The target was small ubiquitin-related modifier 2-A-like isoform X1 from Myzus persicae.

Target sequence: MDVRVAPEPGSPITLTVMGPGEYCTQFRMKNTCQFKKLMIAYSNVTRLILESLRFQFEGDIINETDTPYSKNLSDGDMIKVFQPMD

Starting antibody Fv, numbered sequentially along each chain: VH: EVQLAESGGGLVQPGGSLRLSCAASGFSFSDYAMHWVRQVTGNGLEWVSTIDDEGNRDYSDSVKGRFTVSRENAKNALFLQINGLRAGDTAVYYCARGVRVGSWILTLWGRGTLVTVSS VL: DIQMTQSPSSLSASLGDRVTITCRASQTVSGFLNWYQQKPGKAPKLLIYGASYLAIGVPSRFSGSGSGTDFTLTISSLQPEDFATYYCQQDDEDTPWTFGQGTRLEIK

Co-folded model of the target and the binder:
Amino acid sequence: MDVRVAPEPGSPITLTVMGPGEYCTQFRMKNTCQFKKLMIAYSNVTRLILESLRFQFEGDIINETDTPYSKNLSDGDMIKVFQPMD
Amino acid sequence: EVQLAESGGGLVQPGGSLRLSCAASGFSFSDYAMHWVRQVTGNGLEWVSTIDDEGNRDYSDSVKGRFTVSRENAKNALFLQINGLRAGDTAVYYCARGVRVGSWILTLWGRGTLVTVSS
Amino acid sequence: DIQMTQSPSSLSASLGDRVTITCRASQTVSGFLNWYQQKPGKAPKLLIYGASYLAIGVPSRFSGSGSGTDFTLTISSLQPEDFATYYCQQDDEDTPWTFGQGTRLEIK
Repeated sequence: MDVRVAPEPGSPITLTVMGPGEYCTQFRMKNTCQFKKLMIAYSNVTRLILESLRFQFEGDIINETDTPYSKNLSDGDMIKVFQPMD
Repeated sequence: EVQLAESGGGLVQPGGSLRLSCAASGFSFSDYAMHWVRQVTGNGLEWVSTIDDEGNRDYSDSVKGRFTVSRENAKNALFLQINGLRAGDTAVYYCARGVRVGSWILTLWGRGTLVTVSS
Repeated sequence: DIQMTQSPSSLSASLGDRVTITCRASQTVSGFLNWYQQKPGKAPKLLIYGASYLAIGVPSRFSGSGSGTDFTLTISSLQPEDFATYYCQQDDEDTPWTFGQGTRLEIK
């Protein structure tokens, strides 16, 4: 278990986004930036339809208005992306 | 279909003005930062201006004070008013859609519109 | 401002060759740099983002690497459709973002 330093609000954070179909990417953002921007960026670079995607951290749903800071994410944390079933 | 289409280019004399337009379709325009990037024939790309999803504007030093970027989200339209045109402003002007998560990534480009400043 | 210098400015290579294009920043770019491909008469398109991540639909023969000030784009086996000019692009949140001057790739 890693000991994680709690960064100050507004600090940069790099997050790994692991999606369906082996899509894995990294985004750097301020930890006070809403996840909506990350979700839109992910949709753009993968060309997956944003409305079809669900983002989770450690099993919990990430809402568009959440931030890495409000969800207590640390540098290097992984966000998993799922597509709903047919 | 997701696309951007520029218009408003043309031939203009030094000191003249043009208004460039960019029509967006197929995506939620108001959620994105929009950019103008230009390319002199046979030369590289130069960032010109950005207007983000909150309306904040930024300009390269080479155009500051002469160019004004704006957007009308209800019309899915981006604009660039270009005044005081010089020979060095002759270029193909592209609009581009960007996403920012710490840095800008230009994920969609239009076909460009040519501005020619004659001597 | 951060200046991006690409090397070489142009090159000719044969089909099947391994081609490497470099991009050097005048100061550290935090490891995230984008590459664009522009074919003659066409708009640029995103090729690589975040230094090493391929945009969807980009062939696996393209790869990117690097961090800090030195970045590379590699085409492992050159194909006819790879005739293009390639641009790197940096964006440091607190400075104006810039493009490299471009590398024109021609096939012999």

All structures and binding outcomes here were computed, and none was measured in an experiment.

## Variant 1: CDR-H1 and CDR-L2

With VH Y32H and VL Y53N, affinity for the target was predicted to rise sharply. VH His32 kept the tyrosine's contact with Ile40 and hydrogen bond to Asn44, both on a target helix. VL Tyr53 had lain against target Cys24, Thr25 and Gln26, whereas Asn53 hydrogen-bonded to Thr25 and the Gln26 backbone. A small amide may suit this polar strand better than a ring, though neither substitution was tested alone. Both were carried forward.

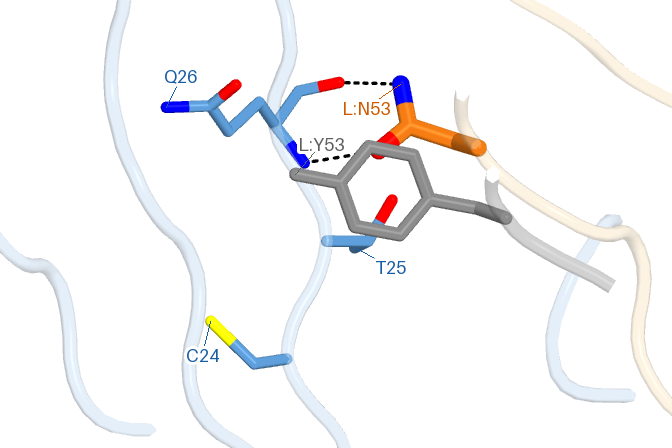
VL Y53N beside target Cys24, Thr25 and Gln26, with the old side chain gray, the new one orange and target residues blue. Each close-up shows one of several predicted models, with close polar atoms joined by dashes; the description keeps to bonds found in a majority of the models.

## Variant 2: CDR-H3

Predicted affinity after VH V99I was about unchanged. Isoleucine met the same target helix residues as valine: Lys37, Ile40 and Ala41. Its extra carbon found no new partner, and VL Tyr49 lost a hydrogen bond to target Tyr23. Valine stayed.

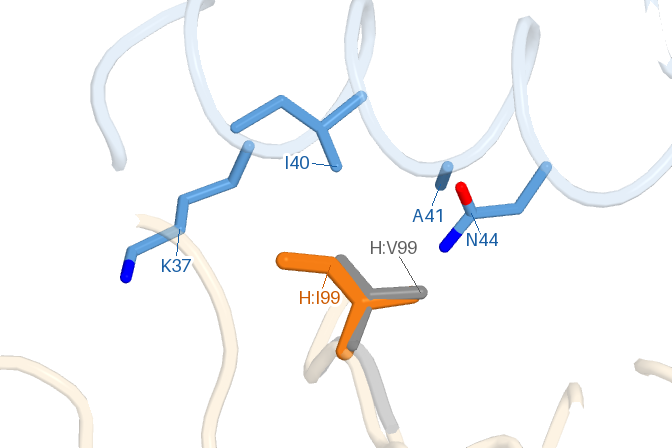
VH V99I with target Lys37, Ile40, Ala41 and Asn44.

## Variant 3: CDR-H1 and CDR-H3

In the variant with VH D31Y, R97H and G102Q, modelled recognition was far poorer than in the best design so far. No reliable complex emerged, so only the old contacts offered clues. VH Asp31 had formed a salt bridge with target Lys36, which tyrosine cannot do. VH Gly102 had paired with the backbone of target Arg28, while VH Arg97 had only grazed target Asn44. Any of the substitutions could have contributed, and all were dropped.

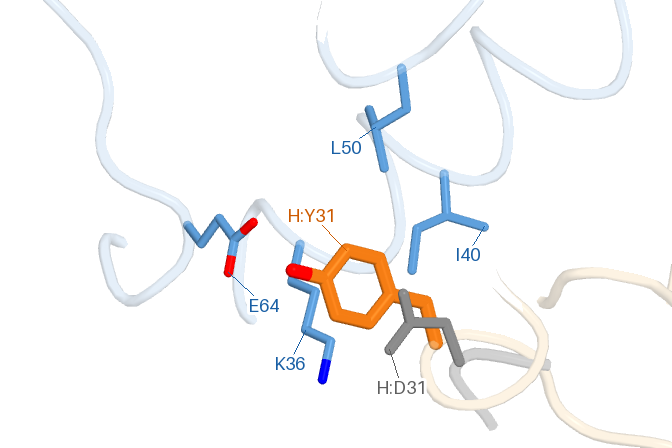
VH D31Y with target Lys36, Ile40, Leu50 and Glu64.

## Variant 4: CDR-H3, VL framework and CDR-L2

Compared with the best design so far, the binder carrying VH R97G, VL Y49L and VL N53L showed a large loss of predicted affinity. VL Tyr49, a framework residue, had hydrogen-bonded to target Tyr23 and Thr25 and rested against Thr25, Phe27 and Val45. Leucine kept only Phe27. VL Leu53 touched target Gln26 without the asparagine's hydrogen bonds, and VH Gly97 made no lasting contact. Removing polar partners from the target strand probably hurt, although the glycine may have too. None was kept.

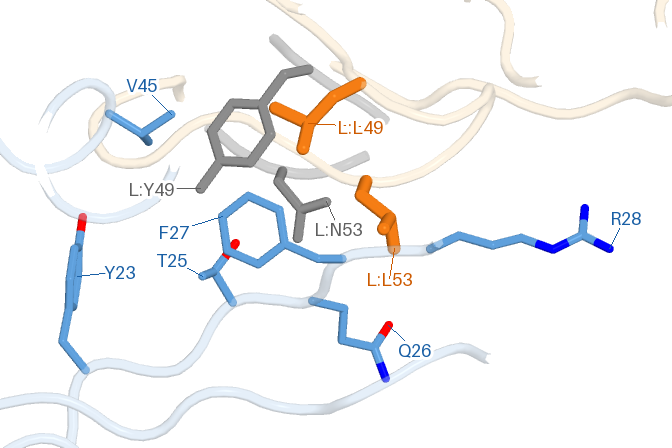
VL Y49L and N53L with target Tyr23, Thr25, Gln26, Phe27, Arg28 and Val45.

## Variant 5: CDR-H3

With VH G102K, affinity was predicted to fall steeply. Lysine lay against target Arg28 in place of the glycine's backbone hydrogen bond, and the binder shifted. VH Val101 took over that bond but lost target Lys37, and VH Val99 lost target Ile40. Close backbone pairing probably left little room for a side chain, which would also fit the earlier glutamine, and a positive charge beside arginine was unlikely to help. Glycine stayed.

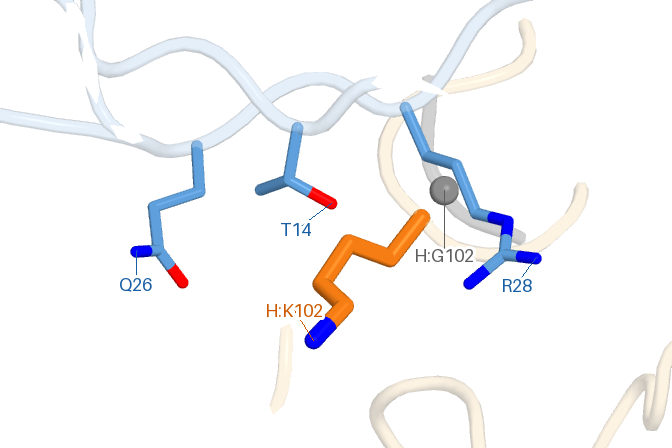
VH G102K with target Thr14, Gln26 and Arg28, the old binder laid onto the new pose.

## Variant 6: CDR-L1

Computed affinity after VL S30Q was essentially the same. Serine had only brushed target Arg28, and the glutamine hydrogen-bonded to it through its backbone. That bond needs no particular side chain, which may explain why the longer one added nothing. Serine was retained.

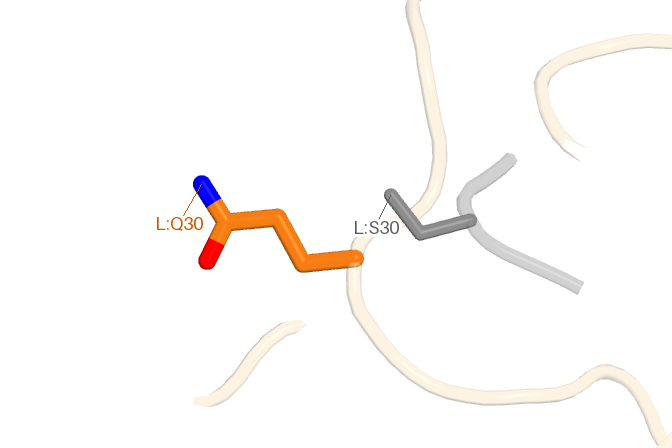
VL S30Q, with no target residue near enough to be drawn.

## Variant 7: CDR-H3 and VL framework

In the variant with VH V101Y and VL Y49L, predicted recognition was poorer than in the best design so far. VH Val101 had spanned target Phe27 and Lys37. Tyrosine gave up Lys37, kept Phe27, reached Ala41 and hydrogen-bonded to Thr25. Meanwhile VL Leu49 held only target Val45, and VL Asn53 lost its bond to Thr25. The new tyrosine may have replaced only part of what the old one supplied. Both substitutions were dropped.

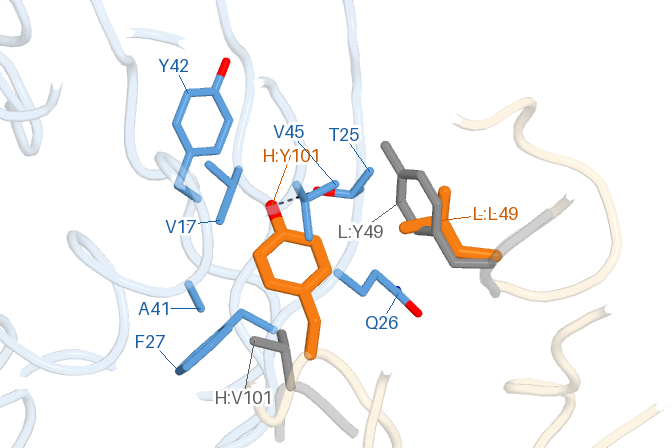
VH V101Y and VL Y49L with target Val17, Thr25, Gln26, Phe27, Ala41, Tyr42 and Val45, the old binder laid onto the new pose.

## Variant 8: CDR-H3, VL framework and CDR-L2

Against the best design so far, the binder carrying VH R100Y, VL Y49T and VL N53D showed a large drop in modelled affinity. VH Arg100 had only skimmed target Lys37, and tyrosine found no stable partner. VL Thr49 scarcely reached target Thr25, suggesting that a hydroxyl on a short side chain could not replace tyrosine. VL Asp53 still bonded to Thr25 but not to the target Gln26 backbone, perhaps because it lacked the amide's donor group. None was carried forward.

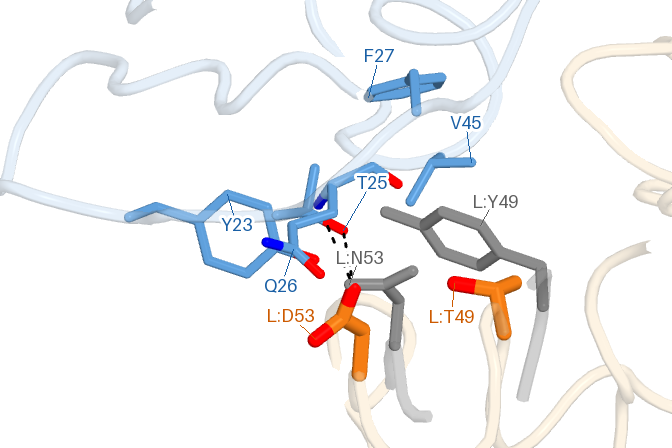
VL Y49T and N53D with target Tyr23, Thr25, Gln26, Phe27 and Val45.

## Variant 9: CDR-H1, CDR-H3 and VL framework

With VH D31S, VH R100P and VL Y49E, affinity was expected to decrease greatly. The complex could not be placed with confidence, leaving the cause open. Serine removed the charge that had paired with target Lys36, proline may have strained CDR-H3, and glutamate put a charge where a ring had met hydrophobic target Phe27 and Val45. All were discarded.

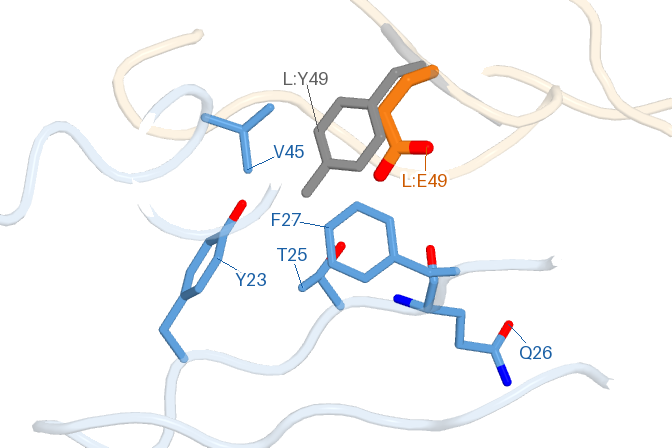
VL Y49E with target Tyr23, Thr25, Gln26, Phe27 and Val45, the variant laid onto the earlier design's pose.

## Variant 10: CDR-H3

Predicted affinity after VH R97L was reduced. Both residues made only marginal contact with target Asn44, so direct contacts did not explain it. Elsewhere, VH Val101 lost target Lys37, VL Tyr49 lost target Phe27, and VL Ile56 lost its backbone bond to target Val45. Arginine may have supported the surrounding loops, consistent with the losses in the histidine and glycine variants. It stayed.

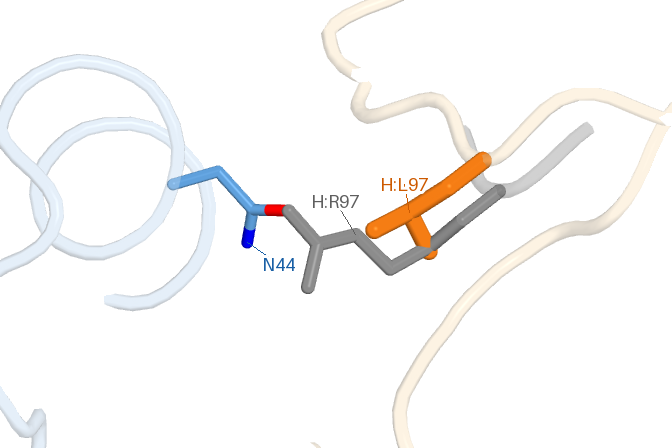
VH R97L beside target Asn44.

## Variant 11: CDR-H3

In the VH V99Y variant, computed recognition was far poorer than in the best design so far. No dependable binding arrangement was found. Valine had sat against target Lys37, Ile40 and Ala41, and an aromatic ring was probably too bulky for that spot on the helix. Valine was kept.

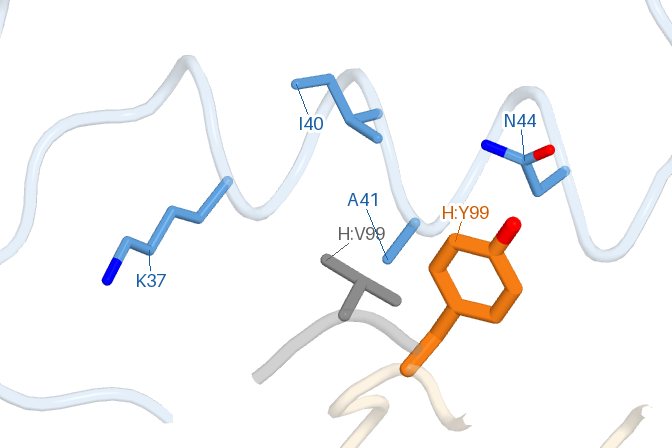
VH V99Y with target Lys37, Ile40, Ala41 and Asn44.

## Variant 12: CDR-H3

Relative to the best design so far, the binder carrying VH V99L showed a large loss of predicted affinity. Leucine left target Lys37 and Ile40, touching Ala41 and Asn44 instead. VL Tyr49 also lost its bond to target Thr25 and its contact with Phe27. Since the equally large isoleucine was tolerated, shape seemed to matter: valine and isoleucine branch at the beta carbon, while leucine and tyrosine do not. Valine stayed again.

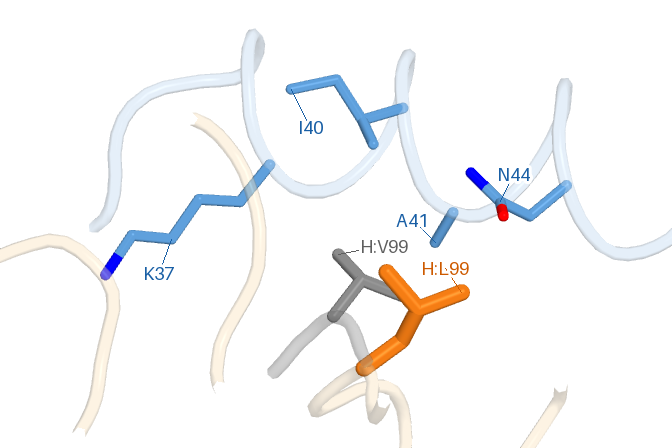
VH V99L with target Lys37, Ile40, Ala41 and Asn44.

## Variant 13: CDR-L3

With VL W97I, affinity was predicted to increase. Neither side chain made persistent contact with the target, so the contacts gave no explanation. The smaller residue may have altered packing between VH and VL. This variant became the best design so far.

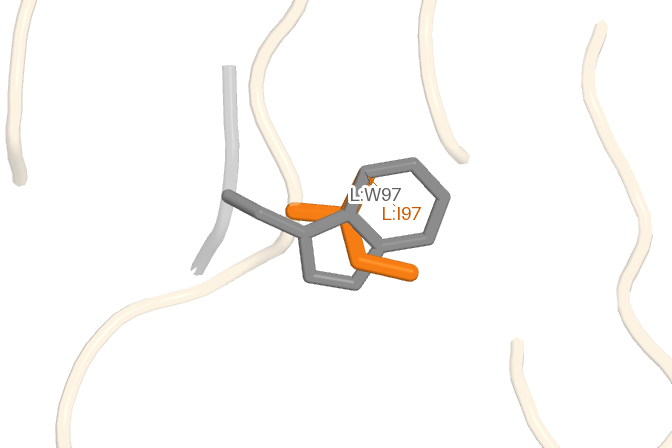
VL W97I, with no target residue close enough to be shown.

## Variant 14: CDR-L1

Modelled affinity after VL F32W was about the same. Phenylalanine had rested against target Arg28, a favorable pairing of aromatic ring and positive charge. Tryptophan kept that contact and also reached target Thr14, to no clear benefit. It was not adopted at this step.

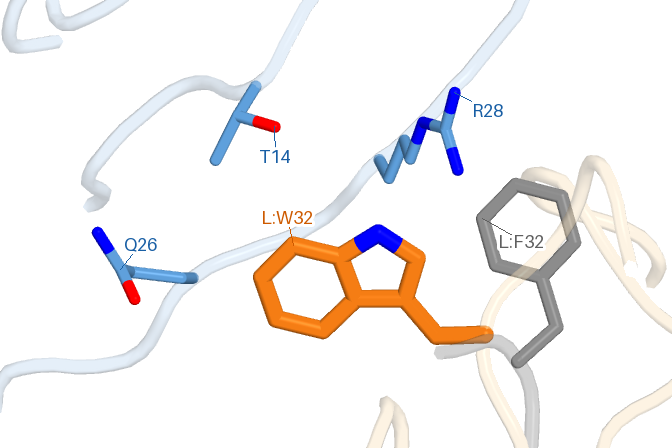
VL F32W with target Thr14, Gln26 and Arg28.

## Variant 15: CDR-H1 and CDR-L3

In the variant with VH H32M and VL E93Q, predicted recognition was far poorer than in the best design so far. Methionine still touched target Ile40 but lost the hydrogen bond to Asn44 that both histidine and tyrosine had made. Neutral VL Gln93 gave up the salt bridge with target Lys30 and lay against Arg28 instead. Either lost polar contact could have driven the decline, and neither substitution was kept.

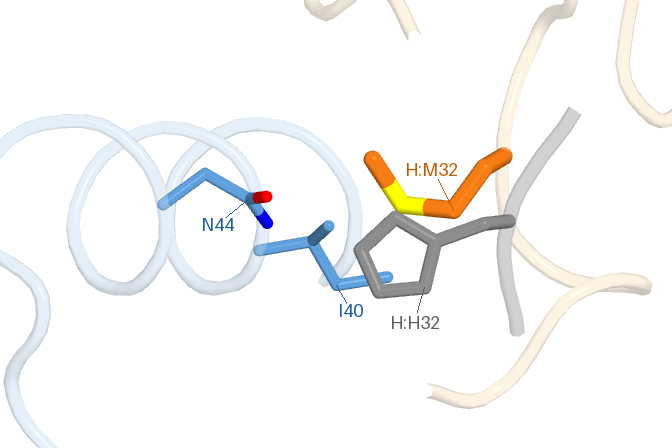
VH H32M beside target Ile40 and Asn44.

## Variant 16: CDR-H1, CDR-L1 and CDR-L2

Compared with the best design so far, the binder carrying VH A33G, VL F32W and VL A55L showed a gain in predicted affinity. VL Ala55 had hardly reached target Val45, whereas leucine settled against it, and neighboring VL Ile56 gained target Tyr23. VL Trp32 kept the contact with target Arg28, and VH position 33 had no regular target contact before or after. Since F32W alone had been neutral, the added hydrophobic packing was a plausible cause, but a role for the glycine could not be excluded. All three were kept.

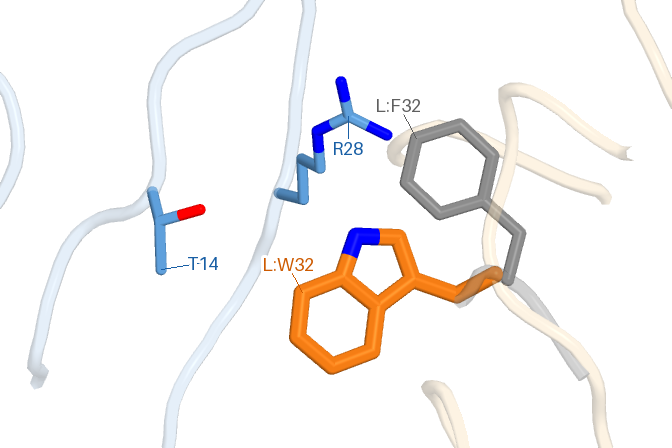
VL F32W with target Thr14 and Arg28.

## The final design and the target's preferences

That variant was the best overall, with a confidently modelled interface and far better predicted binding than the start. It carried VH Y32H and A33G, and VL F32W, Y53N, A55L and W97I.

Final sequence: VH: EVQLAESGGGLVQPGGSLRLSCAASGFSFSDHGMHWVRQVTGNGLEWVSTIDDEGNRDYSDSVKGRFTVSRENAKNALFLQINGLRAGDTAVYYCARGVRVGSWILTLWGRGTLVTVSS VL: DIQMTQSPSSLSASLGDRVTITCRASQTVSGWLNWYQQKPGKAPKLLIYGASNLLIGVPSRFSGSGSGTDFTLTISSLQPEDFATYYCQQDDEDTPITFGQGTRLEIK

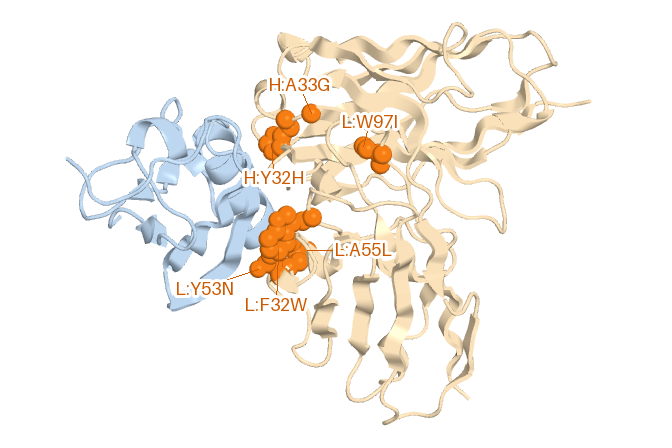
The whole final complex, with the target pale blue, the binder pale orange and the side chains that differ from the start as orange spheres.

Along the target helix, the predictions favored a beta-branched hydrophobic residue at VH 99 against Ile40 and Ala41, and a hydrogen-bonding ring at VH 32 for Asn44. Leucine at VL 55 suited target Val45. Acidic VH Asp31, VH Asp53 and VL Glu93 paired with target Lys36, Lys37 and Lys30, respectively, although their separate contributions were not established.

Along the target strand, the predictions favored glycine at VH 102 and an aromatic ring at VL 32 for Arg28, asparagine at VL 53 for Thr25 and Gln26, and tyrosine at VL 49 for Tyr23, Thr25, Phe27 and Val45. Every variant lacking that tyrosine fared worse, though each carried other substitutions. Away from direct contact, arginine at VH 97 and isoleucine at VL 97 were preferred. The predictions argued against leucine or tyrosine at VH 99, a long side chain at VH 102, and combinations that removed the interface's hydrogen bonds or salt bridges.